Designing a minibinder against a DUF3861 domain-containing protein

The site on this DUF3861 domain-containing protein from Bacteroidota poses a problem of mixed chemistry. Its largely helical surface places methionines, leucines and other nonpolar side chains among acidic and basic ones. A partner has to cover the greasy parts while compensating any polar group that it takes away from water. The candidate here is an 83-residue minibinder, and each step mutates the best design so far. All structures and binding effects come from computation, not measurement, and may be mistaken.

Target sequence: MIIKQNMTEKSNKYKIQIQEVELNDGRQSGKSIEFEVENHDDILYLIEQMQNSSRFENKNENTEFIVGLKLFSDVMMRNRNNPLFEEFIPAFRQFMKKLKGK

Starting binder: GMFDLDLITDPEERKEAQELLDKAEKFRAEKGEEFGITDKDMEDFYSWILFEAMTISPSDAANPEKFDAEKEYKYFRRRYLKQ

The two are predicted to dock like this:
Amino acid sequence: MIIKQNMTEKSNKYKIQIQEVELNDGRQSGKSIEFEVENHDDILYLIEQMQNSSRFENKNENTEFIVGLKLFSDVMMRNRNNPLFEEFIPAFRQFMKKLKGK
Amino acid sequence: GMFDLDLITDPEERKEAQELLDKAEKFRAEKGEEFGITDKDMEDFYSWILFEAMTISPSDAANPEKFDAEKEYKYFRRRYLKQ
């Protein structure tokens, strides 16, 4: 009898919240949304590494960049056969090459 | 695929990425029929592995020492291939 170990799939789940603070028309509505995301990466660790690298002078820009990259690229990879992305992917490929190579 | 070894110019990083692809190929050879893996599925899986290897900080998918091809394929299939 072969005993198969049941392998649990690794995944990280995060909660993203966007909270209104001040709007361009002067409103202070205070509305927020939240949604759950799944990502293979330890995003909080990546944020720390990006901030330590100081690739951008502004600490918040380093956070914005890596969070945006991981969220966008996951959606793109899940939809890689969608015509929306077909013509863009070669440019994204070159962008990633430059990002990695610098 | 969308991502291939040409995007990785550092020789040691390229060698590590090739090791990941070799492990994925071995997994397909051993269990590909069991999982019903098509050539297209594997092309997409290779591309995903290489994309992860190009990120600023590697996941387990990008780390040869921690790479378990069957586990990574199950994650990839669930997340990126519709069933």
């Amino acid at each position: 009898m072969i005993i198969k170990q049941n392998m649990t799939e690794k995944s990280n789940k995060y909660k993203i919240q966007i909270q209104e603070v001040e709007l361009n028309d002067g409103r202070q509505s205070g509305k927020s949304i939240e949604f759950e995301v799944e990502n293979h990466d330890d995003i909080l660790y990546l944020i720390e590494q990006m901030q330590n690298s100081s690739r951008f002078e502004n600490k918040n820009e380093n956070t914005e960049f890596i969070v945006g990259l991981k969220l966008f690229s996951d959606v793109m990879m899940r939809n890689r056969n969608n015509p929306l992305f077909e013509e863009f992917i070669p440019a994204f490929r070159q962008f990633m090459k430059k990002l990695k190579g610098k | 695929g969308m991502f291939d070894l040409d995007l990785i110019t550092d020789p040691e990083e390229r060698k590590e990425a090739q090791e990941l692809l070799d492990k994925a190929e071995k997994f397909r050879a051993e269990k590909g029929e069991e999982f019903g893996i098509t050539d297209k599925d594997m092309e997409d899986f290779y591309s995903w592995i290489l994309f992860e290897a190009m990120t600023i900080s590697p996941s387990d998918a990008a780390n040869p020492e921690k790479f378990d091809a069957e586990k990574e394929y199950k994650y990839f299939r669930r997340r990126y291939l519709k069933q």

In the starting model, the binder's N-terminal loop lies against target R93, its second helix covers target S73, M77 and M96, and its third helix reaches target E38, H40 and D74.

Step 1. P58->N is predicted to boost binding. The proline, in the loop after the binder's second helix, only grazes target D41. Asparagine forms a backbone hydrogen bond to D41, bonds to the backbone of target D42, and rests against D42 and L46. Proline has no backbone NH and no polar side chain, so the new hydrogen bonding is a plausible source of the gain. Contacts also shift farther away: binder M54 and T55 gain backbone bonds to target K100, while binder D4 loses its salt bridge to target R93. The mutation is kept.

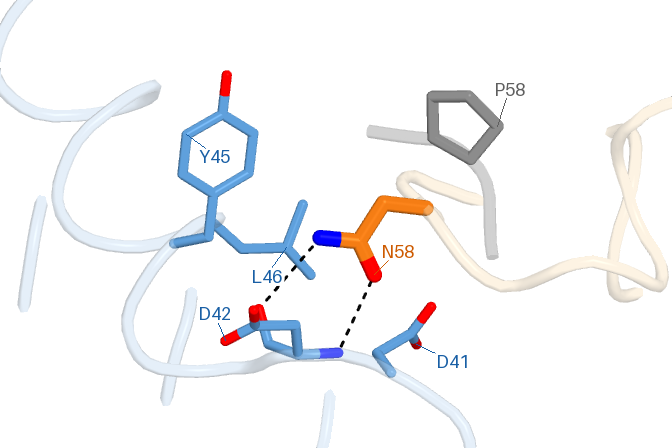
P58->N near target D41, D42, Y45 and L46, with the old side chain in gray, the new one in orange and target residues in blue. In every panel, a dashed line is a polar contact in that particular model; the text follows the consensus of the predictions, so the two can differ.

Step 2. With L7->D, the modelled interface improves. Leucine in the binder's N-terminal loop lies against target R93. Aspartate preserves that contact and adds a salt bridge, which suggests that a carboxylate makes better use of the neighbouring arginine than a hydrocarbon does. D7 is carried forward alongside N58.

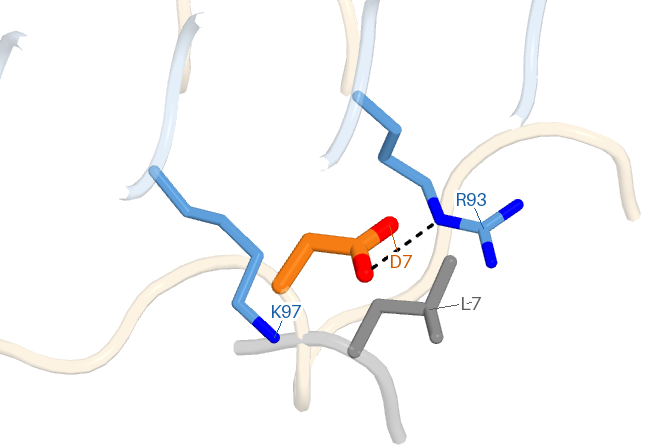
L7->D beside target R93 and K97.

Step 3. The design with M54->L + I56->F is predicted to bind better. Near the end of the binder's second helix, L54 keeps the methionine's contact with target M96 and its backbone bond to K100, but leaves R93. In the following loop, isoleucine contacts target I66 and L69 and bonds to K70 through its backbone. Phenylalanine gives up that bond but also reaches M50, R55, M96, L99 and K100, while binder T55 takes up hydrogen bonding to K70. Fuller occupation of a mostly nonpolar pocket is an attractive explanation, although the two mutations cannot be credited separately. Both are retained.

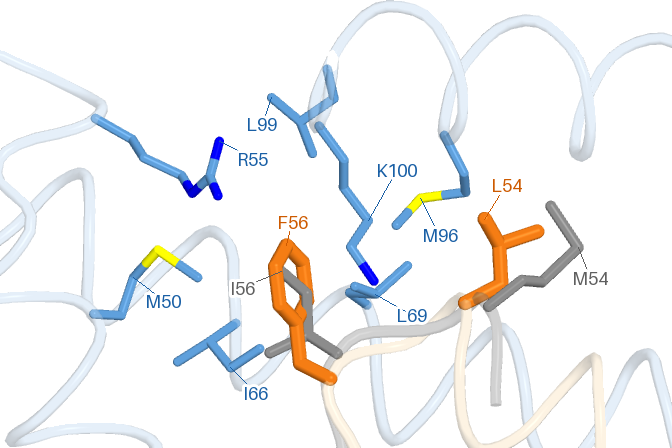
M54->L + I56->F with target M50, R55, I66, L69, M96, L99 and K100.

Step 4. E13->M + F56->Y is expected to give a weaker binder. Glutamate in the binder's first helix forms a salt bridge with target K100, which methionine hardly reaches. Tyrosine keeps most of the phenylalanine's contacts, losing target R55, but brings a hydroxyl into greasy surroundings. Either the missing charge or the added polar group could be responsible, and neither mutation is adopted.

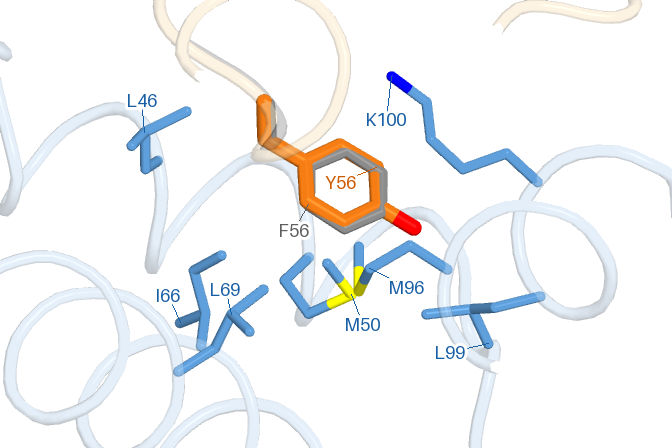
F56->Y among target L46, M50, I66, L69, M96, L99 and K100.

Step 5. Under F3->H + R78->H, the modelled interface deteriorates sharply. F3, in the binder's N-terminal loop, nestles against target M77, I89, F92 and R93, whereas the more polar histidine finds no lasting contact. On the third helix, binder R78 gives up its salt bridge to target E38, and its replacement lies against target M7 and T8. A hydrophobic anchor and an ion pair disappear together, so their shares of the loss are unknown. The pair is discarded.

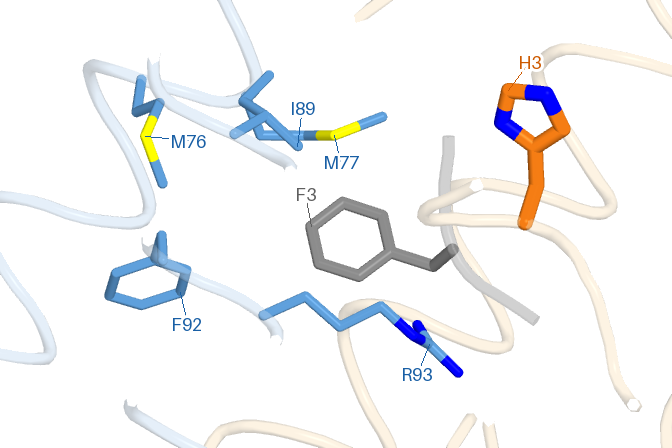
F3->H with target M76, M77, I89, F92 and R93.

Step 6. E13->Y is predicted to diminish binding. The salt bridge to target K100 vanishes, and tyrosine makes no persistent contact in its place. Because this mutation stands alone, it points to the value of the glutamate's charge and suggests that losing it also contributes in step 4. E13 stays.

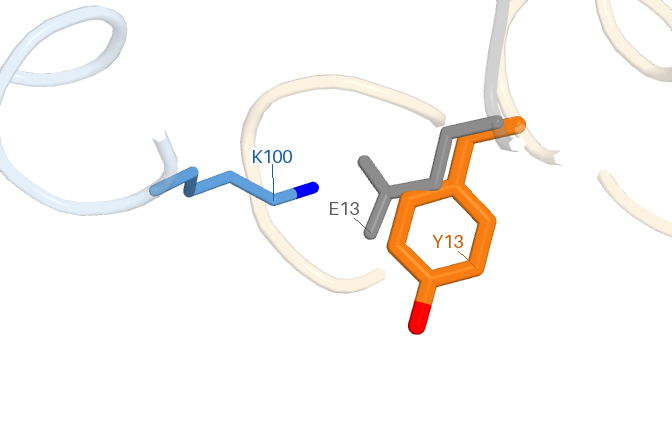
E13->Y near target K100.

Step 7. Y80->F is predicted to be neutral. This third-helix residue loses its hydrogen bond and packing with target D74, but the ring still lies on target M77 and R78, and the backbone still bonds to target R80. Binder Y75 meanwhile gains a bond to the backbone of target H40. The hydroxyl of Y80 appears dispensable, perhaps because water serves D74 about as well. With no clear gain, tyrosine is retained.

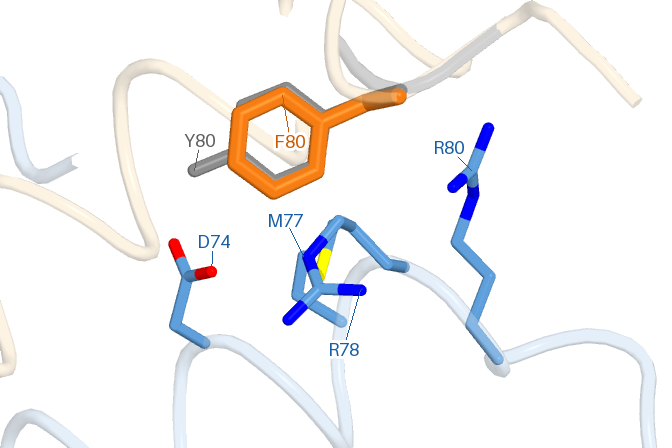
Y80->F beside target D74, M77, R78 and R80.

Step 8. The F56->P variant is predicted to bind far worse. Proline still touches target I66, L69 and L99 and makes a backbone bond to K70, but it cannot match the phenylalanine's reach to M50, R55, M96 and K100. Binder T55 also loses its hydrogen bonds to K70. An underfilled pocket and a constrained loop backbone probably both contribute, and F56 is kept.

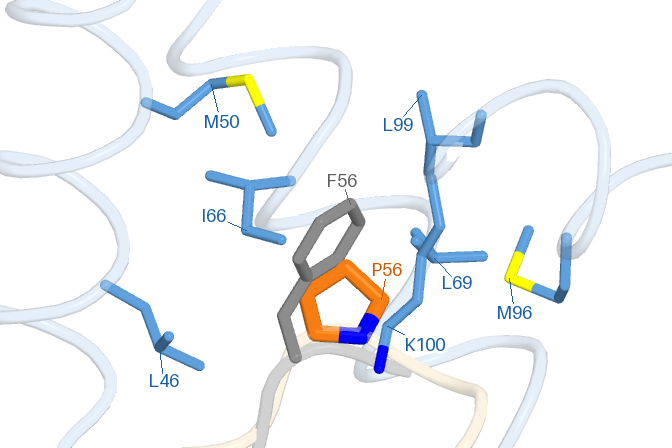
F56->P among target L46, M50, I66, L69, M96, L99 and K100.

Step 9. Q83->N leaves predicted binding essentially unchanged. Neither amide at the binder's C-terminus has a stable contact with the target, so shortening the side chain has little to act on. The mutation is not taken forward.

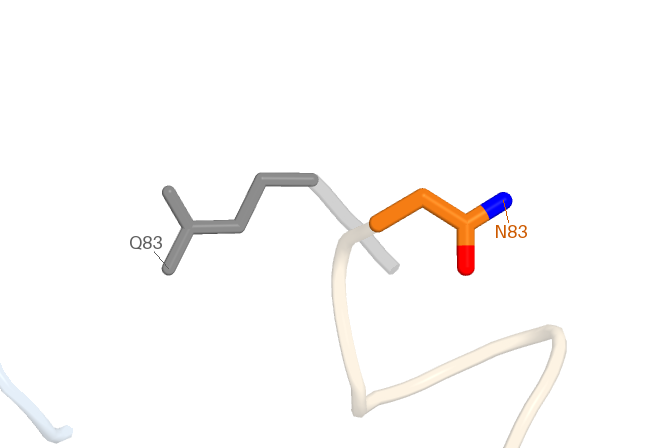
Q83->N, with the old binder laid onto the new pose and no target residue close enough to be drawn.

Step 10. E13->L is predicted to be deleterious. Leucine merely brushes target K100, where glutamate forms a salt bridge. Methionine, tyrosine and leucine differ in shape but all lack a negative charge, which makes the missing ion pair the simplest common explanation. Glutamate remains in place.

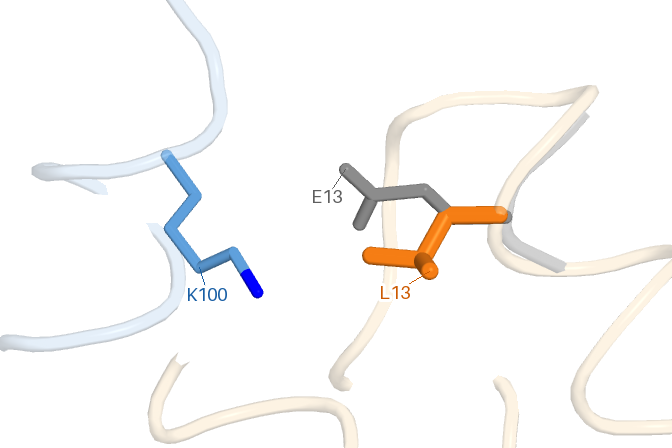
E13->L near target K100.

Step 11. For D6->L + T9->I, the modelled interface neither improves nor deteriorates appreciably. Both positions lie in the binder's N-terminal loop near target K97. Residue 6 has only a glancing contact before and after, and isoleucine leans on the lysine as threonine does. The added hydrocarbon seems to find nothing further to cover, and the pair is set aside.

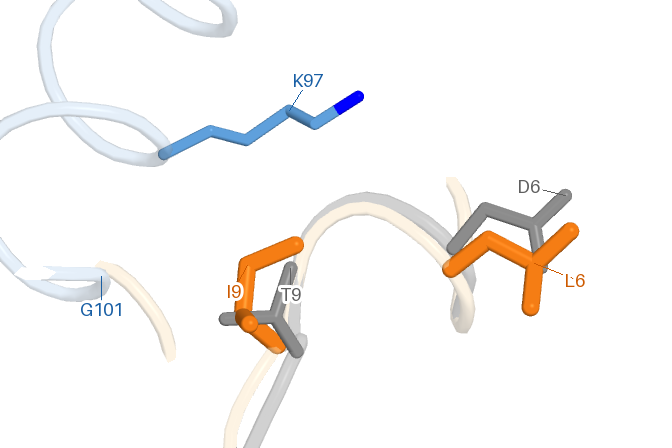
D6->L + T9->I near target K97 and G101.

Step 12. F56->Y + E72->L is expected to make a much weaker binder. Here tyrosine loses contact with target L69 as well as R55. On the binder's third helix, leucine cannot reproduce the glutamate's hydrogen bond to target H40 and scarcely meets that residue. Both designs containing Y56 fare poorly in the predictions, but each also removes a polar interaction elsewhere, so the cost of tyrosine itself is unresolved. Neither mutation is kept.

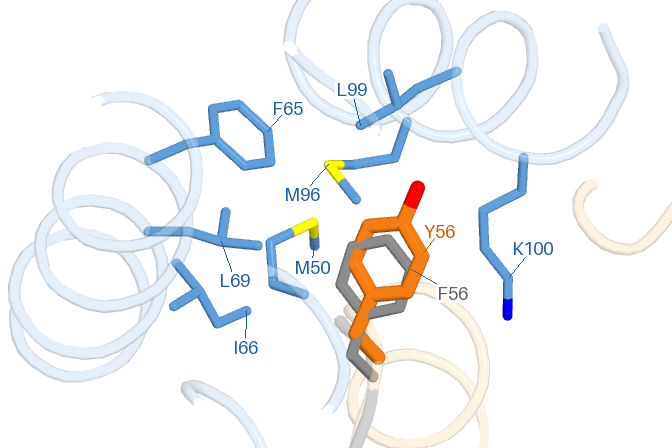
F56->Y among target M50, F65, I66, L69, M96, L99 and K100.

Step 13. A53->Y is predicted to weaken binding. This second-helix position bonds to target K100 through its backbone with either side chain, and the ring adds no contact. However, binder E13 loses its salt bridge to K100, and binder L54 loses its backbone bond to the same lysine. The bulky ring may disturb the arrangement of groups around K100. Alanine stays.

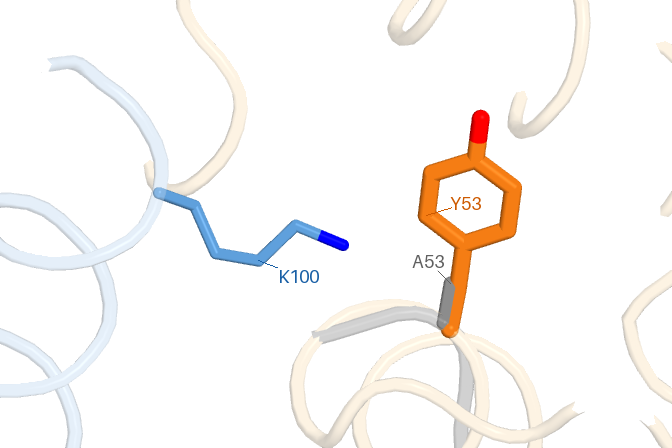
A53->Y beside target K100.

Step 14. With L54->A, the design is predicted to bind worse. Leucine rests on target M96 and makes a backbone bond to K100, while alanine has only marginal contact with either. Methionine at this position also reaches M96, so the likely requirement is a nonpolar side chain long enough to span the gap. L54 is retained.

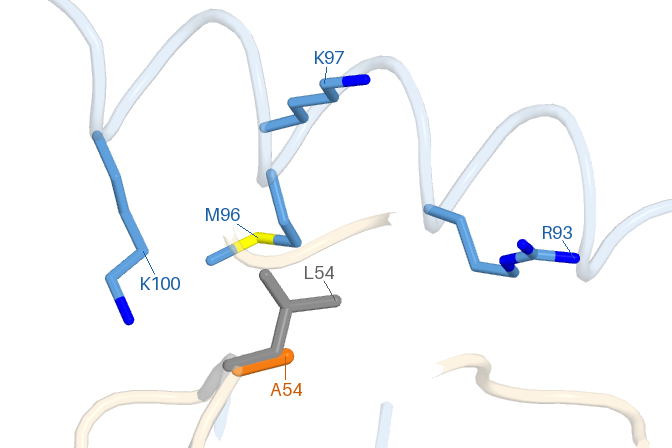
L54->A with target R93, M96, K97 and K100.

Step 15. D68->N + R79->G is predicted to be strongly deleterious. Binder residue 68, in a loop, has no sustained target contact in either form. Binder R79, on the third helix, forms a salt bridge with target D74, bonds to the backbone of E38, and lies against E38 and target R78 despite the latter's like charge. Glycine offers only a backbone bond to target R78. At the other end of the binder, M2, F3 and D7 lose interactions with target R93, although E13 gains one. Removing the arginine is the likelier cause, especially as glycine also tends to destabilize helices, but it is not tested alone. Both mutations are dropped.

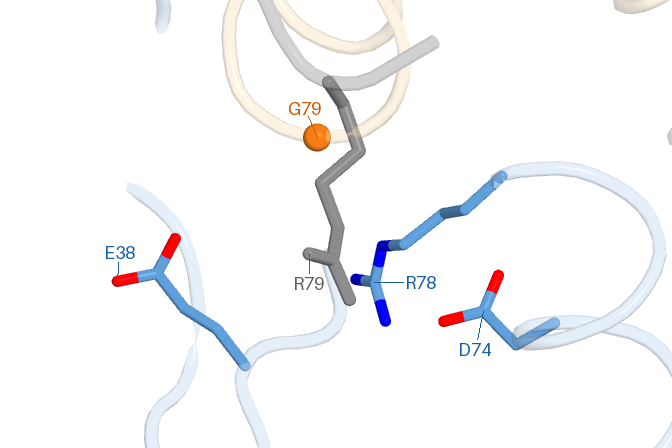
R79->G with target E38, D74 and R78.

Step 16. K74->E + Y80->F makes no clear difference to predicted binding. Binder K74, on the third helix, has no regular partner, and glutamate only skims target T8 and E9. F80 again loses the bond to target D74 while staying on target M77 and R78. Since Y80->F alone is predicted to be neutral, the charge reversal appears to matter little as well. The best design so far is unchanged.

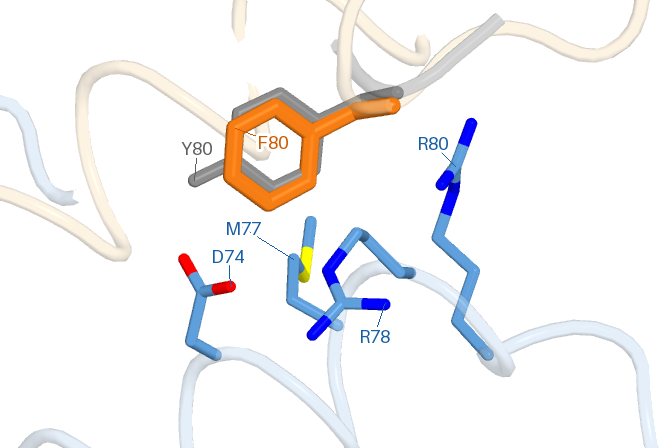
Y80->F with target D74, M77, R78 and R80.

Step 17. The modelled interface deteriorates with Y75->T. Tyrosine extends from the binder's third helix to target S11 and H40, but threonine reaches only H40. Binder R79 also loses contact with target R78. Reduced coverage may explain the result, along with threonine's modest preference for helices. Y75 is kept.

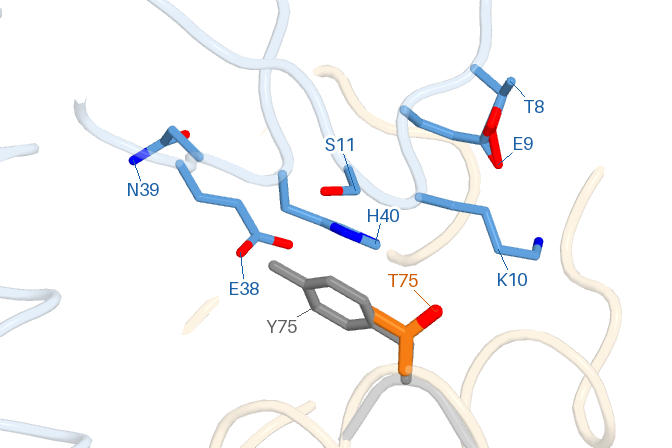
Y75->T with target T8, E9, K10, S11, E38, N39 and H40.

Step 18. S59->N is expected to bind about as well as the best design so far. In the loop after the binder's second helix, both residues contact target H40 and make a backbone bond to D41. Asparagine adds another hydrogen bond to D41, but binder S57 loses its own and bonds to target K70 instead. This looks like an exchange of partners without net benefit, and serine stays.

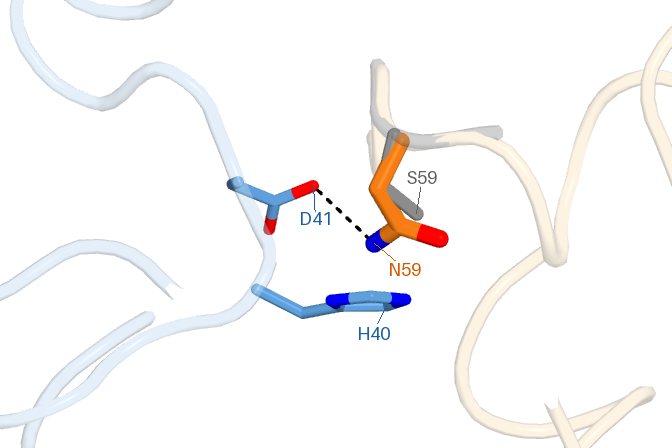
S59->N beside target H40 and D41.

Step 19. L81->M has a neutral predicted effect. Both side chains, late in the binder's third helix, sit at the very edge of contact with target R80. One nonpolar residue replaces another without making a new interaction, and the mutation is not adopted.

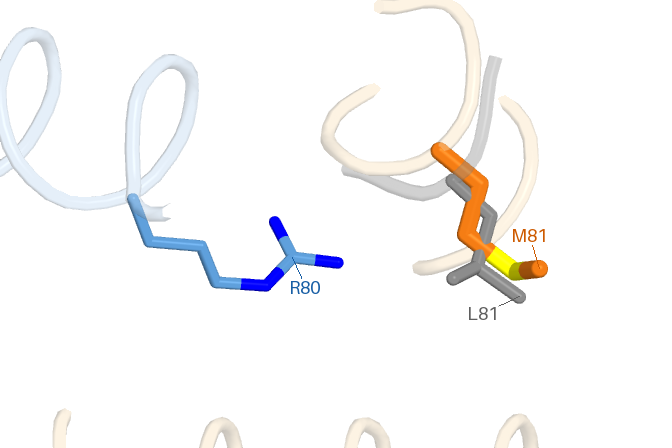
L81->M near target R80.

The best design overall is the one reached in step 3, carrying L7->D + M54->L + I56->F + P58->N. It is predicted to bind far better than the starting design, and its interface is modelled with confidence.

Final binder: GMFDLDDITDPEERKEAQELLDKAEKFRAEKGEEFGITDKDMEDFYSWILFEALTFSNSDAANPEKFDAEKEYKYFRRRYLKQ

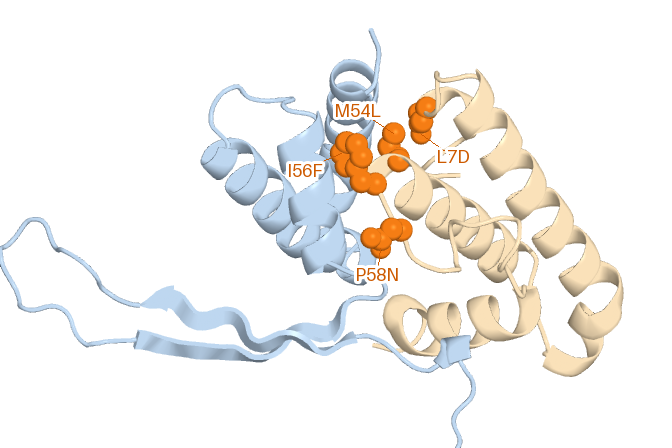
The whole final complex, with the target in pale blue, the binder in pale orange and side chains that differ from the start as orange spheres.

For this target, the predictions favor nonpolar anchors surrounded by well-placed polar partners. Binder position 56 suits phenylalanine, which fills the pocket lined by target M50, I66, L69, M96 and L99. Position 54 needs enough hydrophobic length to reach target M96, and position 75 is better served by tyrosine than by threonine. Around these, the models favor acids at binder 7 and 13, facing target R93 and K100, and a hydrogen-bonding asparagine at 58, beside target D41 and D42. Binder F3 on the patch around target F92, E72 at target H40, and R78 and R79 at target E38 and D74 also seem worth preserving, though that evidence comes only from paired mutations.

The predictions argue against proline at binder 56, bulk at 53, a very short side chain at 54 and uncharged replacements at 13, and they offer no support for tyrosine at 56. The substitutions tried at binder 6, 9, 59, 74, 80, 81 and 83 make little modelled difference, so these are the likeliest places to tolerate variation.